Engineer: The target is a bacterial phosphatidylethanolamine-binding protein, and the site is a stretch of strands with neighboring loops and helices.

The target sequence: MTTSAFTDGGEIPQKYTQAVQSPVSPKLEWTNVPDGTVTFVLNMLDPDTALQRKTDTVVHWVAFNIPGTAHELPENVPPNAQLPDGTVQIKNQGGVVGFRGPGAPAIGPNHHYTWELYALDTKLDLGPDATRADVLKAIDGHILGKAVLMGRFKRP

The starting minibinder, 64 residues long: MRIDKLRDSTTGRELDLADYEILDAWPVYDDDGRVVVVWAYTRRKGSTDPWDRTLSYDQDVLDN

In silico complex, binder last:
Amino acid sequence: MTTSAFTDGGEIPQKYTQAVQSPVSPKLEWTNVPDGTVTFVLNMLDPDTALQRKTDTVVHWVAFNIPGTAHELPENVPPNAQLPDGTVQIKNQGGVVGFRGPGAPAIGPNHHYTWELYALDTKLDLGPDATRADVLKAIDGHILGKAVLMGRFKRP
Amino acid sequence: MRIDKLRDSTTGRELDLADYEILDAWPVYDDDGRVVVVWAYTRRKGSTDPWDRTLSYDQDVLDN
């Protein structure tokens, strides 16, 4: 999975971060989709937020039932629980549907914001009231592949 | 910092470290300055397939 916004492991432009007033999601692109893919799940997290749990991180963005024919998510995905293509978005850590931009503190190391994309052999029987835990439990045994994009951010 | 075991971020299944390379790794600290987890960005060795990457973790630092 790639973006035109930054290189994998590179710095995330402020446009996509809480360093600006109205951050937007970056365009995400993928190729080489595994055979038999029915849907995708996107899970964006900040692994550096261990204060919440060891591996239970801040929920930045979860989208599921992304059509298996898709090869991208556009820049600025709207904050709707149901998208026209059948994609479902849940509430982020801020209680808002959809994308929550990177908001790492100015002090300490860069945070390693990570977008995980799962290619699935099924559609999920879940609604927008699902938690991230519900989504991640439902994908177990259905994963055909996992793609990852990582970007770094620290408040100026 | 040592990475003894890596587990997939989603399934918790252990990775075979012989088959994976670490692209980046970083510790996460609690308020007392103790390491609570080590994260690793990994891929299958020699792969150019975008579906062979994963986020992985070593949690054994908490059991010591």

How do they meet?

Analyst: Every structure and binding outcome here is computed, with nothing measured. Binder Trp51 nestles among target Trp30, Phe40, Leu117 and their neighbors. Binder Trp26, Trp39 and Leu55 gather around target Pro47, while a polar binder loop reaches target Glu116, Tyr118 and Lys146.

Engineer: In that loop, Ser9 hydrogen-bonds to target Glu116 and Lys146. Is Ser9→Ala bad news for binding?

Analyst: Yes, predicted binding suffers. Alanine only grazes Glu116, and losing the hydroxyl's bonds is the likely cost.

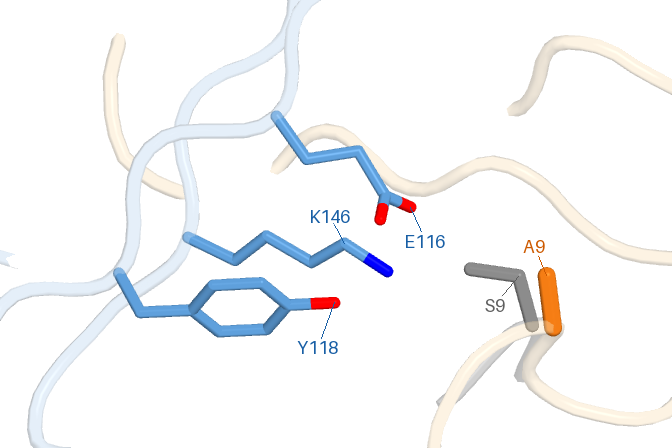
Ser9→Ala beside target Glu116, Tyr118 and Lys146, with the old side chain gray, the new one orange and target residues blue. Dashes in these pictures mark polar contacts in a single prediction; only those that persist from model to model count as bonds in the text.

Engineer: On the binder's third strand, Thr54 touches and hydrogen-bonds to target Lys146, while Leu55 rests against target Leu45, Pro47 and Thr114. Imagine Thr54→Glu/Leu55→Ile. How does it compare with the reference, our best design so far?

Analyst: Predicted affinity is comparable, so the reference stays. Glu54 forms a salt bridge with Lys146, Ile55 meets target Thr114 and Glu116, and binder Trp51 and Arg53 gain backbone hydrogen bonds to Lys146. These gains may offset the lost Leu45 and Pro47 contacts.

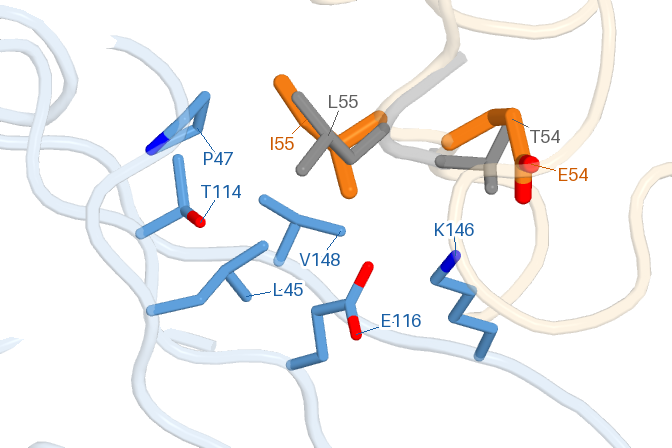
Thr54→Glu/Leu55→Ile with target Leu45, Pro47, Thr114, Glu116 and Lys146.

Engineer: Binder loop residue Asp49 brushes target Asn32, and third-strand Tyr57 leans on target Thr55. Does Asp49→Glu/Tyr57→Gly bind more tightly?

Analyst: No, predicted binding is weaker, and the candidate cannot be placed reliably. Glycine may cost packing and loosen the strand, but neither swap is isolated.

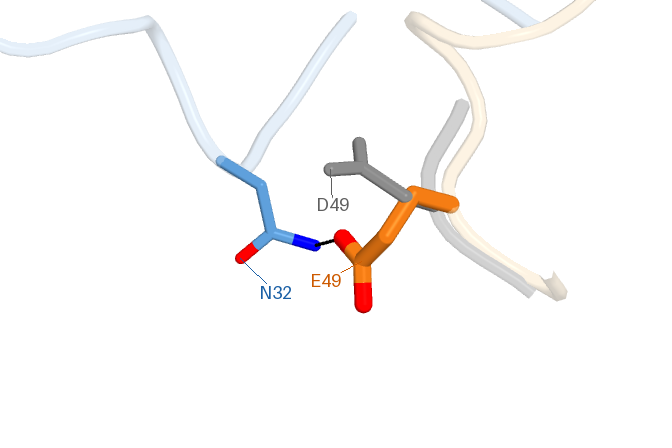
Asp49→Glu near target Asn32.

Engineer: Binder Thr54 bonds to target Lys146, while Ser56 on the same strand has no lasting target contact. Does Thr54→Gly/Ser56→Ala hurt?

Analyst: No, predicted binding rises, and this becomes the reference. Gly54 only skims target Lys146 and Val148, while binder Trp51 and Arg53 gain backbone bonds to Lys146. Less bulk may let the backbones settle together. However, those bonds also appear with Thr54→Glu/Leu55→Ile, and Ala56 may contribute.

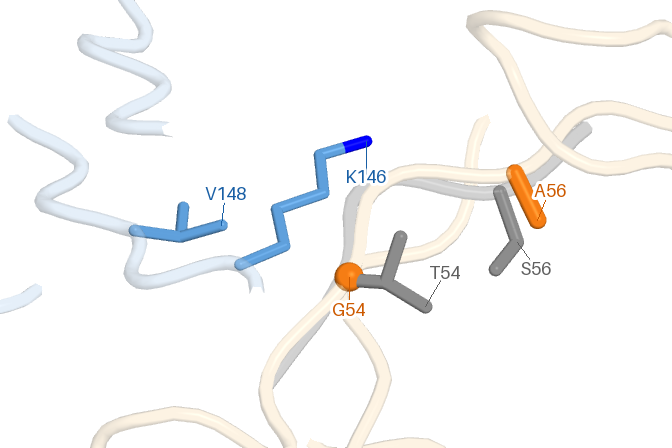
Thr54→Gly/Ser56→Ala with target Lys146 and Val148.

Engineer: Binder Leu55 now contacts target Leu45, Thr114 and Glu116. How does a candidate differing only by Leu55→Phe compare?

Analyst: Its modelled affinity is higher, so Phe55 is carried forward. The ring touches target Thr114, Glu116, Val148 and Met150. Broader coverage of the strands probably outweighs the hydrogen bonds that binder Trp39 and Tyr41 lose to the target backbone.

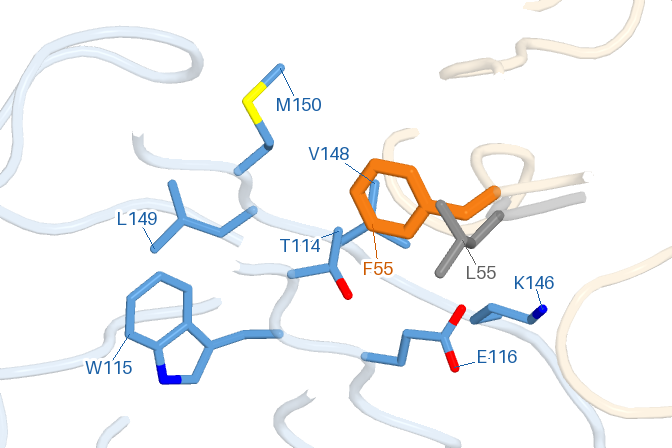
Leu55→Phe with target Thr114, Glu116, Val148 and Met150.

Engineer: Binder Phe55 covers that patch, Ser9 bonds to target Glu116 and Lys146, and Gly54 skims target Lys146 and Val148. Does Ser9→Asn/Gly54→Ser/Phe55→Leu tighten binding?

Analyst: No, computed binding is weaker. Asn9 bonds only to Glu116, Ser54 adds no firm contact, and Leu55 sits against target Leu45, Pro47 and Thr114. Losing the ring and the Lys146 bond could both matter.

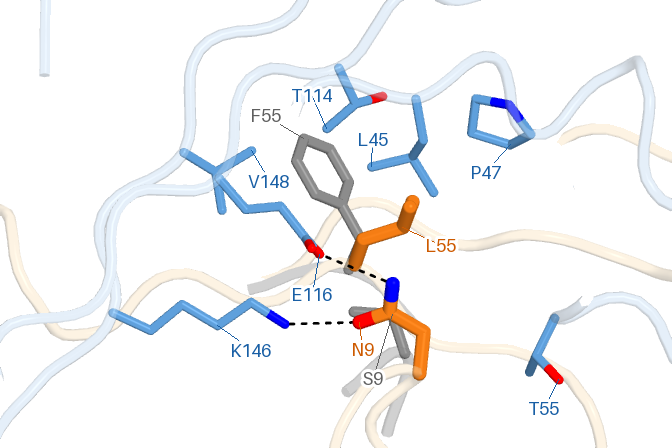
Ser9→Asn/Phe55→Leu with target Leu45, Pro47, Thr114, Glu116 and Lys146.

Engineer: Binder Arg53, on the third strand, lies against target Val148. Is Arg53→Val bad news?

Analyst: Yes, predicted binding suffers badly. Valine still touches Val148, and binder Trp26 loses target Thr114, which hardly explains so large a drop. Arginine's charge may matter, since it pairs with target Asp8 in the starting design.

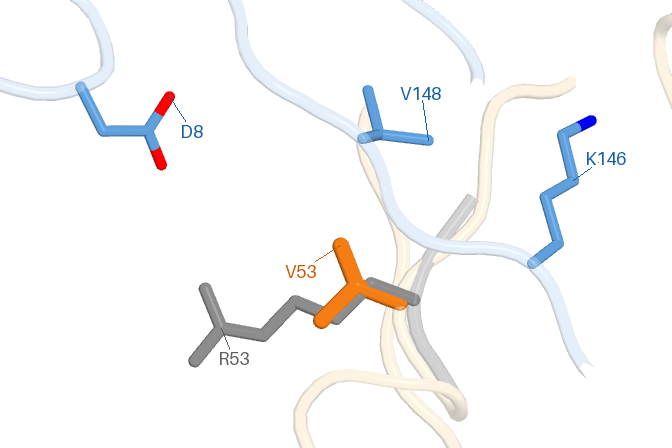
Arg53→Val with target Asp8, Lys146 and Val148.

Engineer: Binder loop residue Gln59 just reaches the target's own Arg53. Where does Gln59→Leu leave affinity?

Analyst: Lower than the reference, by prediction. Leucine only brushes target Lys54 and Thr55, so it may leave a greasy side chain exposed for little return.

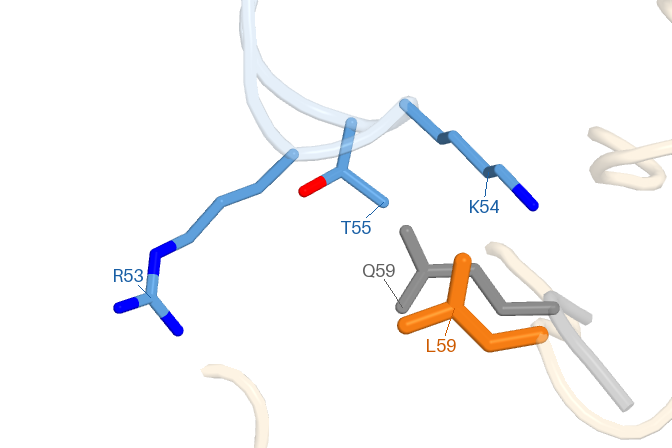
Gln59→Leu with target Arg53, Lys54 and Thr55.

Engineer: Asp24, on the binder's first strand, forms a salt bridge with target Arg152. Does Asp24→Ala bind more tightly?

Analyst: No, predicted binding is essentially unchanged, and the reference stays. Alanine makes no stable target contact, suggesting that the bridge contributes little overall.

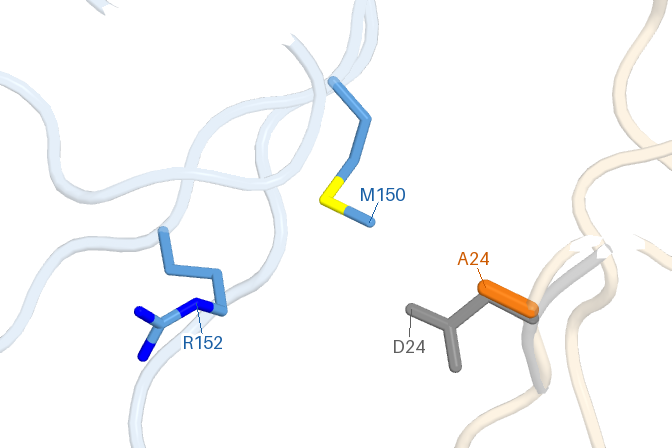
Asp24→Ala with target Met150 and Arg152.

Engineer: Trp39, on the binder's second strand, rests on target Pro47. Does Trp39→Ile do harm?

Analyst: Yes, modelled binding suffers. Isoleucine still touches Pro47, but binder Trp26 loses its contact there. The large ring may help organize the packing around that proline.

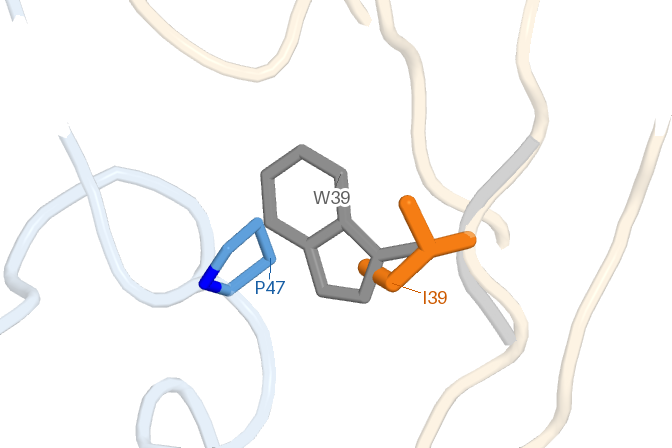
Trp39→Ile beside target Pro47.

Engineer: Binder Ser9 bonds to target Glu116 and Lys146, and binder Asp49 grazes target Asn32. Picture Ser9→Asn/Asp49→Asn. How does it compare?

Analyst: Expected affinity is lower. Asn49 still grazes Asn32, while Asn9 keeps only the Glu116 bond. The missing Lys146 bond is a plausible cause, though removing Asp49's charge could also count.

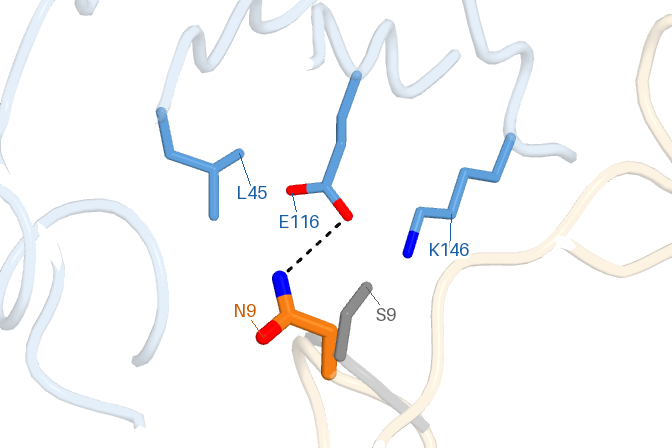
Ser9→Asn with target Leu45, Glu116 and Lys146.

Engineer: With binder Ser9 making those same bonds and binder Arg53 against target Val148, does Ser9→Asn/Arg53→Val give a tighter complex?

Analyst: No, predicted binding is far weaker. Asn9 makes only glancing contacts, while Val53 touches Val148 and bonds to the backbone of target Lys146. Arg53→Val alone causes a large drop, so it probably explains much of this one.

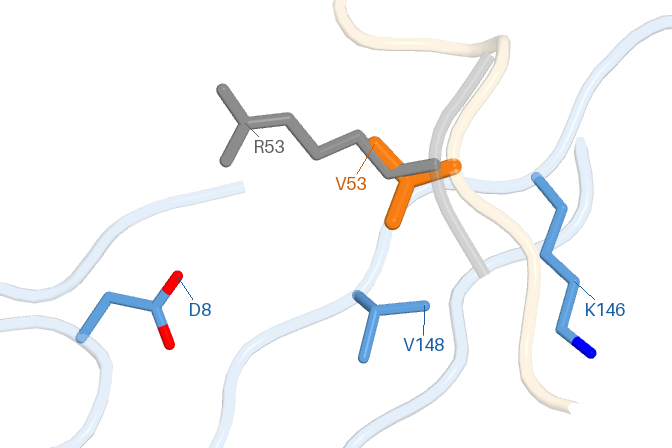
Arg53→Val near target Asp8, Lys146 and Val148.

Engineer: Is Ser9→Asp bad news, given the binder serine's bonds to target Glu116 and Lys146?

Analyst: No, the prediction is neutral, and serine stays. Aspartate forms a salt bridge with Lys146 but sits near the negative Glu116. Attraction and repulsion may roughly cancel.

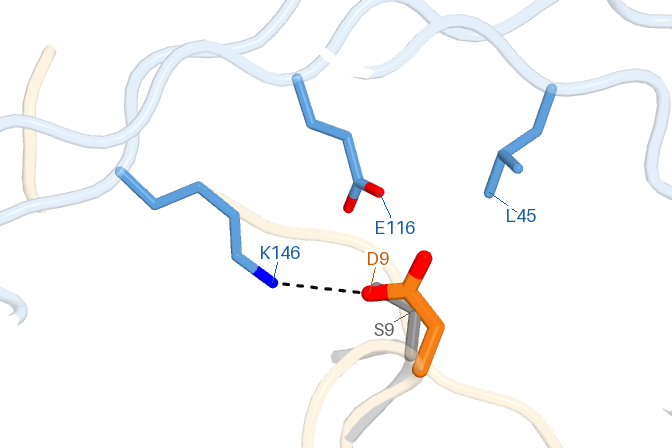
Ser9→Asp with target Leu45, Glu116 and Lys146.

Engineer: Binder Asp24 pairs with target Arg152, and Gln59 grazes target Arg53. Tyr41, on the binder's second strand, bonds to target Asp8 and touches target Val148 and Met150. How does Asp24→Phe/Tyr41→Asn/Gln59→Leu compare?

Analyst: Predicted affinity is higher, making this the reference. Phe24 covers target Asp8, Gly9 and Met150, Asn41 scarcely reaches Val148 and Met150, and Leu59 settles on target Thr55. Binder Trp39 also gains Thr55 and regains its bond to the backbone of target Pro47, while binder Asp8 and Thr10 lose their links to target Lys146.

Phe24 may take over space that Tyr41 vacates. No single swap earns the credit, and since Gln59→Leu alone is unfavorable, its cost is either outweighed or altered here.

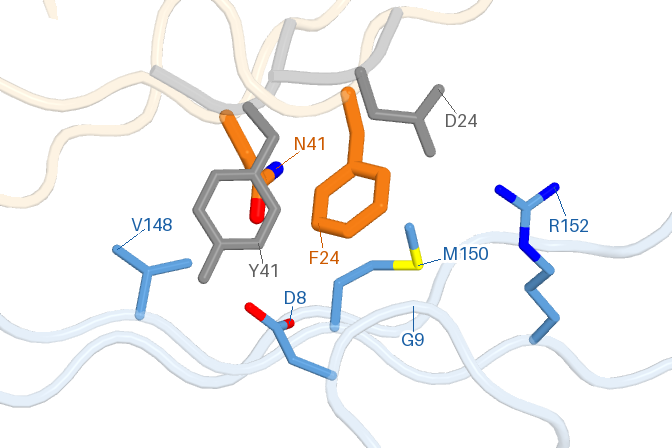
Asp24→Phe/Tyr41→Asn with target Asp8, Gly9, Val148, Met150 and Arg152.

Engineer: Val37, on the binder's second strand, has no consistent target contact. Does Val37→Asp bind more tightly?

Analyst: No, computed binding is weaker. Asp37 gains a salt bridge with target Lys54, but binder Leu59 loses target Thr55. The bridge may not repay that loss, and aspartate generally suits strands less well than valine.

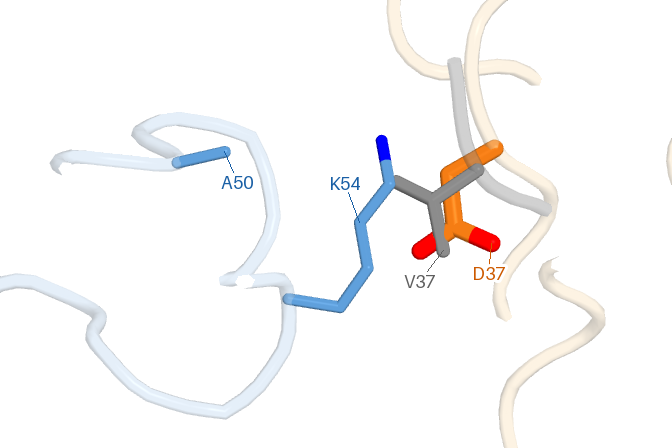
Val37→Asp with target Ala50 and Lys54.

Engineer: Trp26, on the binder's first strand, lies against target Pro47, His112 and Met150 and hydrogen-bonds to target Asp48 and His112. Second-strand Val36 has no regular target partner. Does Trp26→Ser/Val36→Ser hurt?

Analyst: Yes, predicted binding suffers greatly. The binder shifts, Ser26 keeps only His112, and Ser36 still finds no partner. Binder Ser9 loses its bond to target Lys146, and binder Arg13 its bridge to target Asp140. Removing the indole is the likely cause, though Ser36 may contribute.

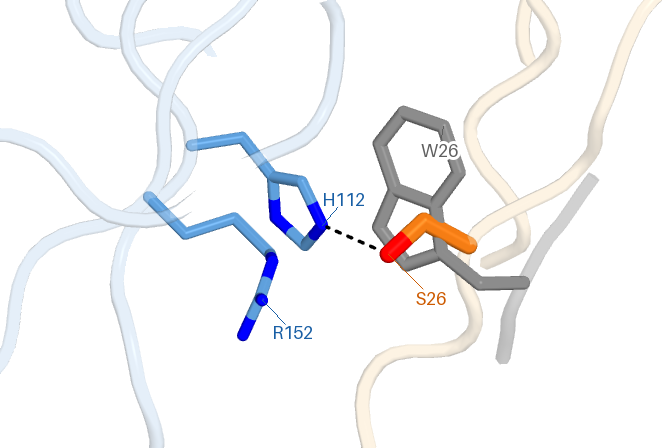
Trp26→Ser with target His112 and Arg152, the old binder overlaid on the new pose.

Engineer: Imagine only Trp26→Leu, replacing that same ring with its packing and hydrogen bonds. How does affinity compare?

Analyst: It is predicted to be far lower. Leucine retains packing against target His112 and Met150 but loses Pro47 and the hydrogen bonds. Hydrophobicity alone seems insufficient here.

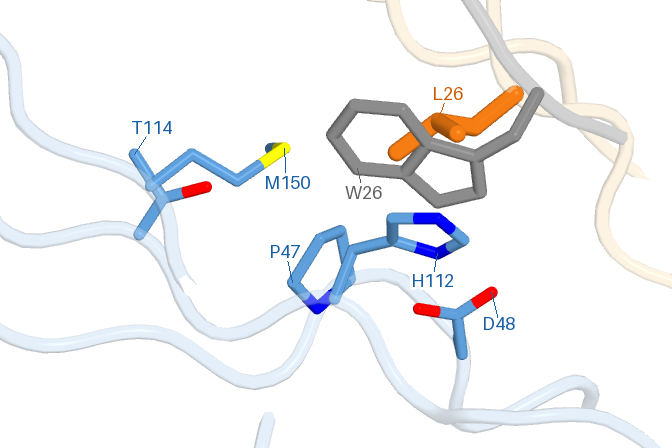
Trp26→Leu with target Pro47, Asp48, His112 and Met150.

Engineer: Binder Gly54 skims target Lys146 and Val148, and binder Phe55 now contacts target Leu45, Pro47, Thr114 and Glu116. Does Gly54→Ser/Phe55→Leu bind more tightly?

Analyst: No, modelled binding is weaker. Ser54 adds no firm contact, Leu55 lacks the Pro47 contact, and binder Phe24 loses target Asp8 and Gly9. This fits the earlier preference for phenylalanine, though serine's share is unresolved.

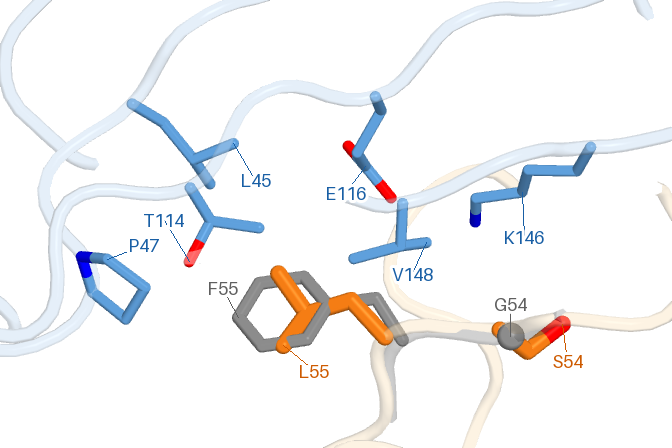
Gly54→Ser/Phe55→Leu with target Leu45, Pro47, Thr114, Glu116, Lys146 and Val148.

Engineer: Which design comes out best overall?

Analyst: The one carrying Asp24→Phe/Tyr41→Asn/Thr54→Gly/Leu55→Phe/Ser56→Ala/Gln59→Leu. It is predicted to bind far better than the start, with a confidently modelled interface.

Its sequence: MRIDKLRDSTTGRELDLADYEILFAWPVYDDDGRVVVVWANTRRKGSTDPWDRGFAYDLDVLDN

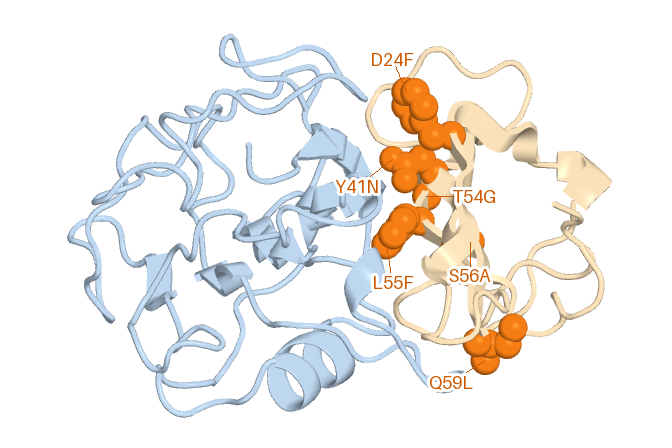
The whole final complex, with the target pale blue, the binder pale orange and side chains that differ from the start as orange spheres.

Engineer: So what does this target want from a binder?

Analyst: The predictions favor aromatic side chains around target Pro47 and the adjoining strands: binder Trp26 for both packing and hydrogen bonds, Trp39 beside it, and phenylalanine over leucine at 55. Binder Trp51 makes extensive hydrophobic contacts, though no swap tests it.

They also favor arginine at binder position 53, near target Asp8, and serine or aspartate at 9 to engage target Lys146. Binder Gly54 with Ala56, and Phe24 with Asn41 and Leu59, are supported only as sets.

They argue against replacing the rings at 26, 39 or 55 with smaller aliphatic groups, putting valine at 53, or stripping position 9 of its polar group. A salt bridge alone is a poor guide: the one at binder position 24 appears dispensable, and adding one at 37 comes with weaker predicted binding.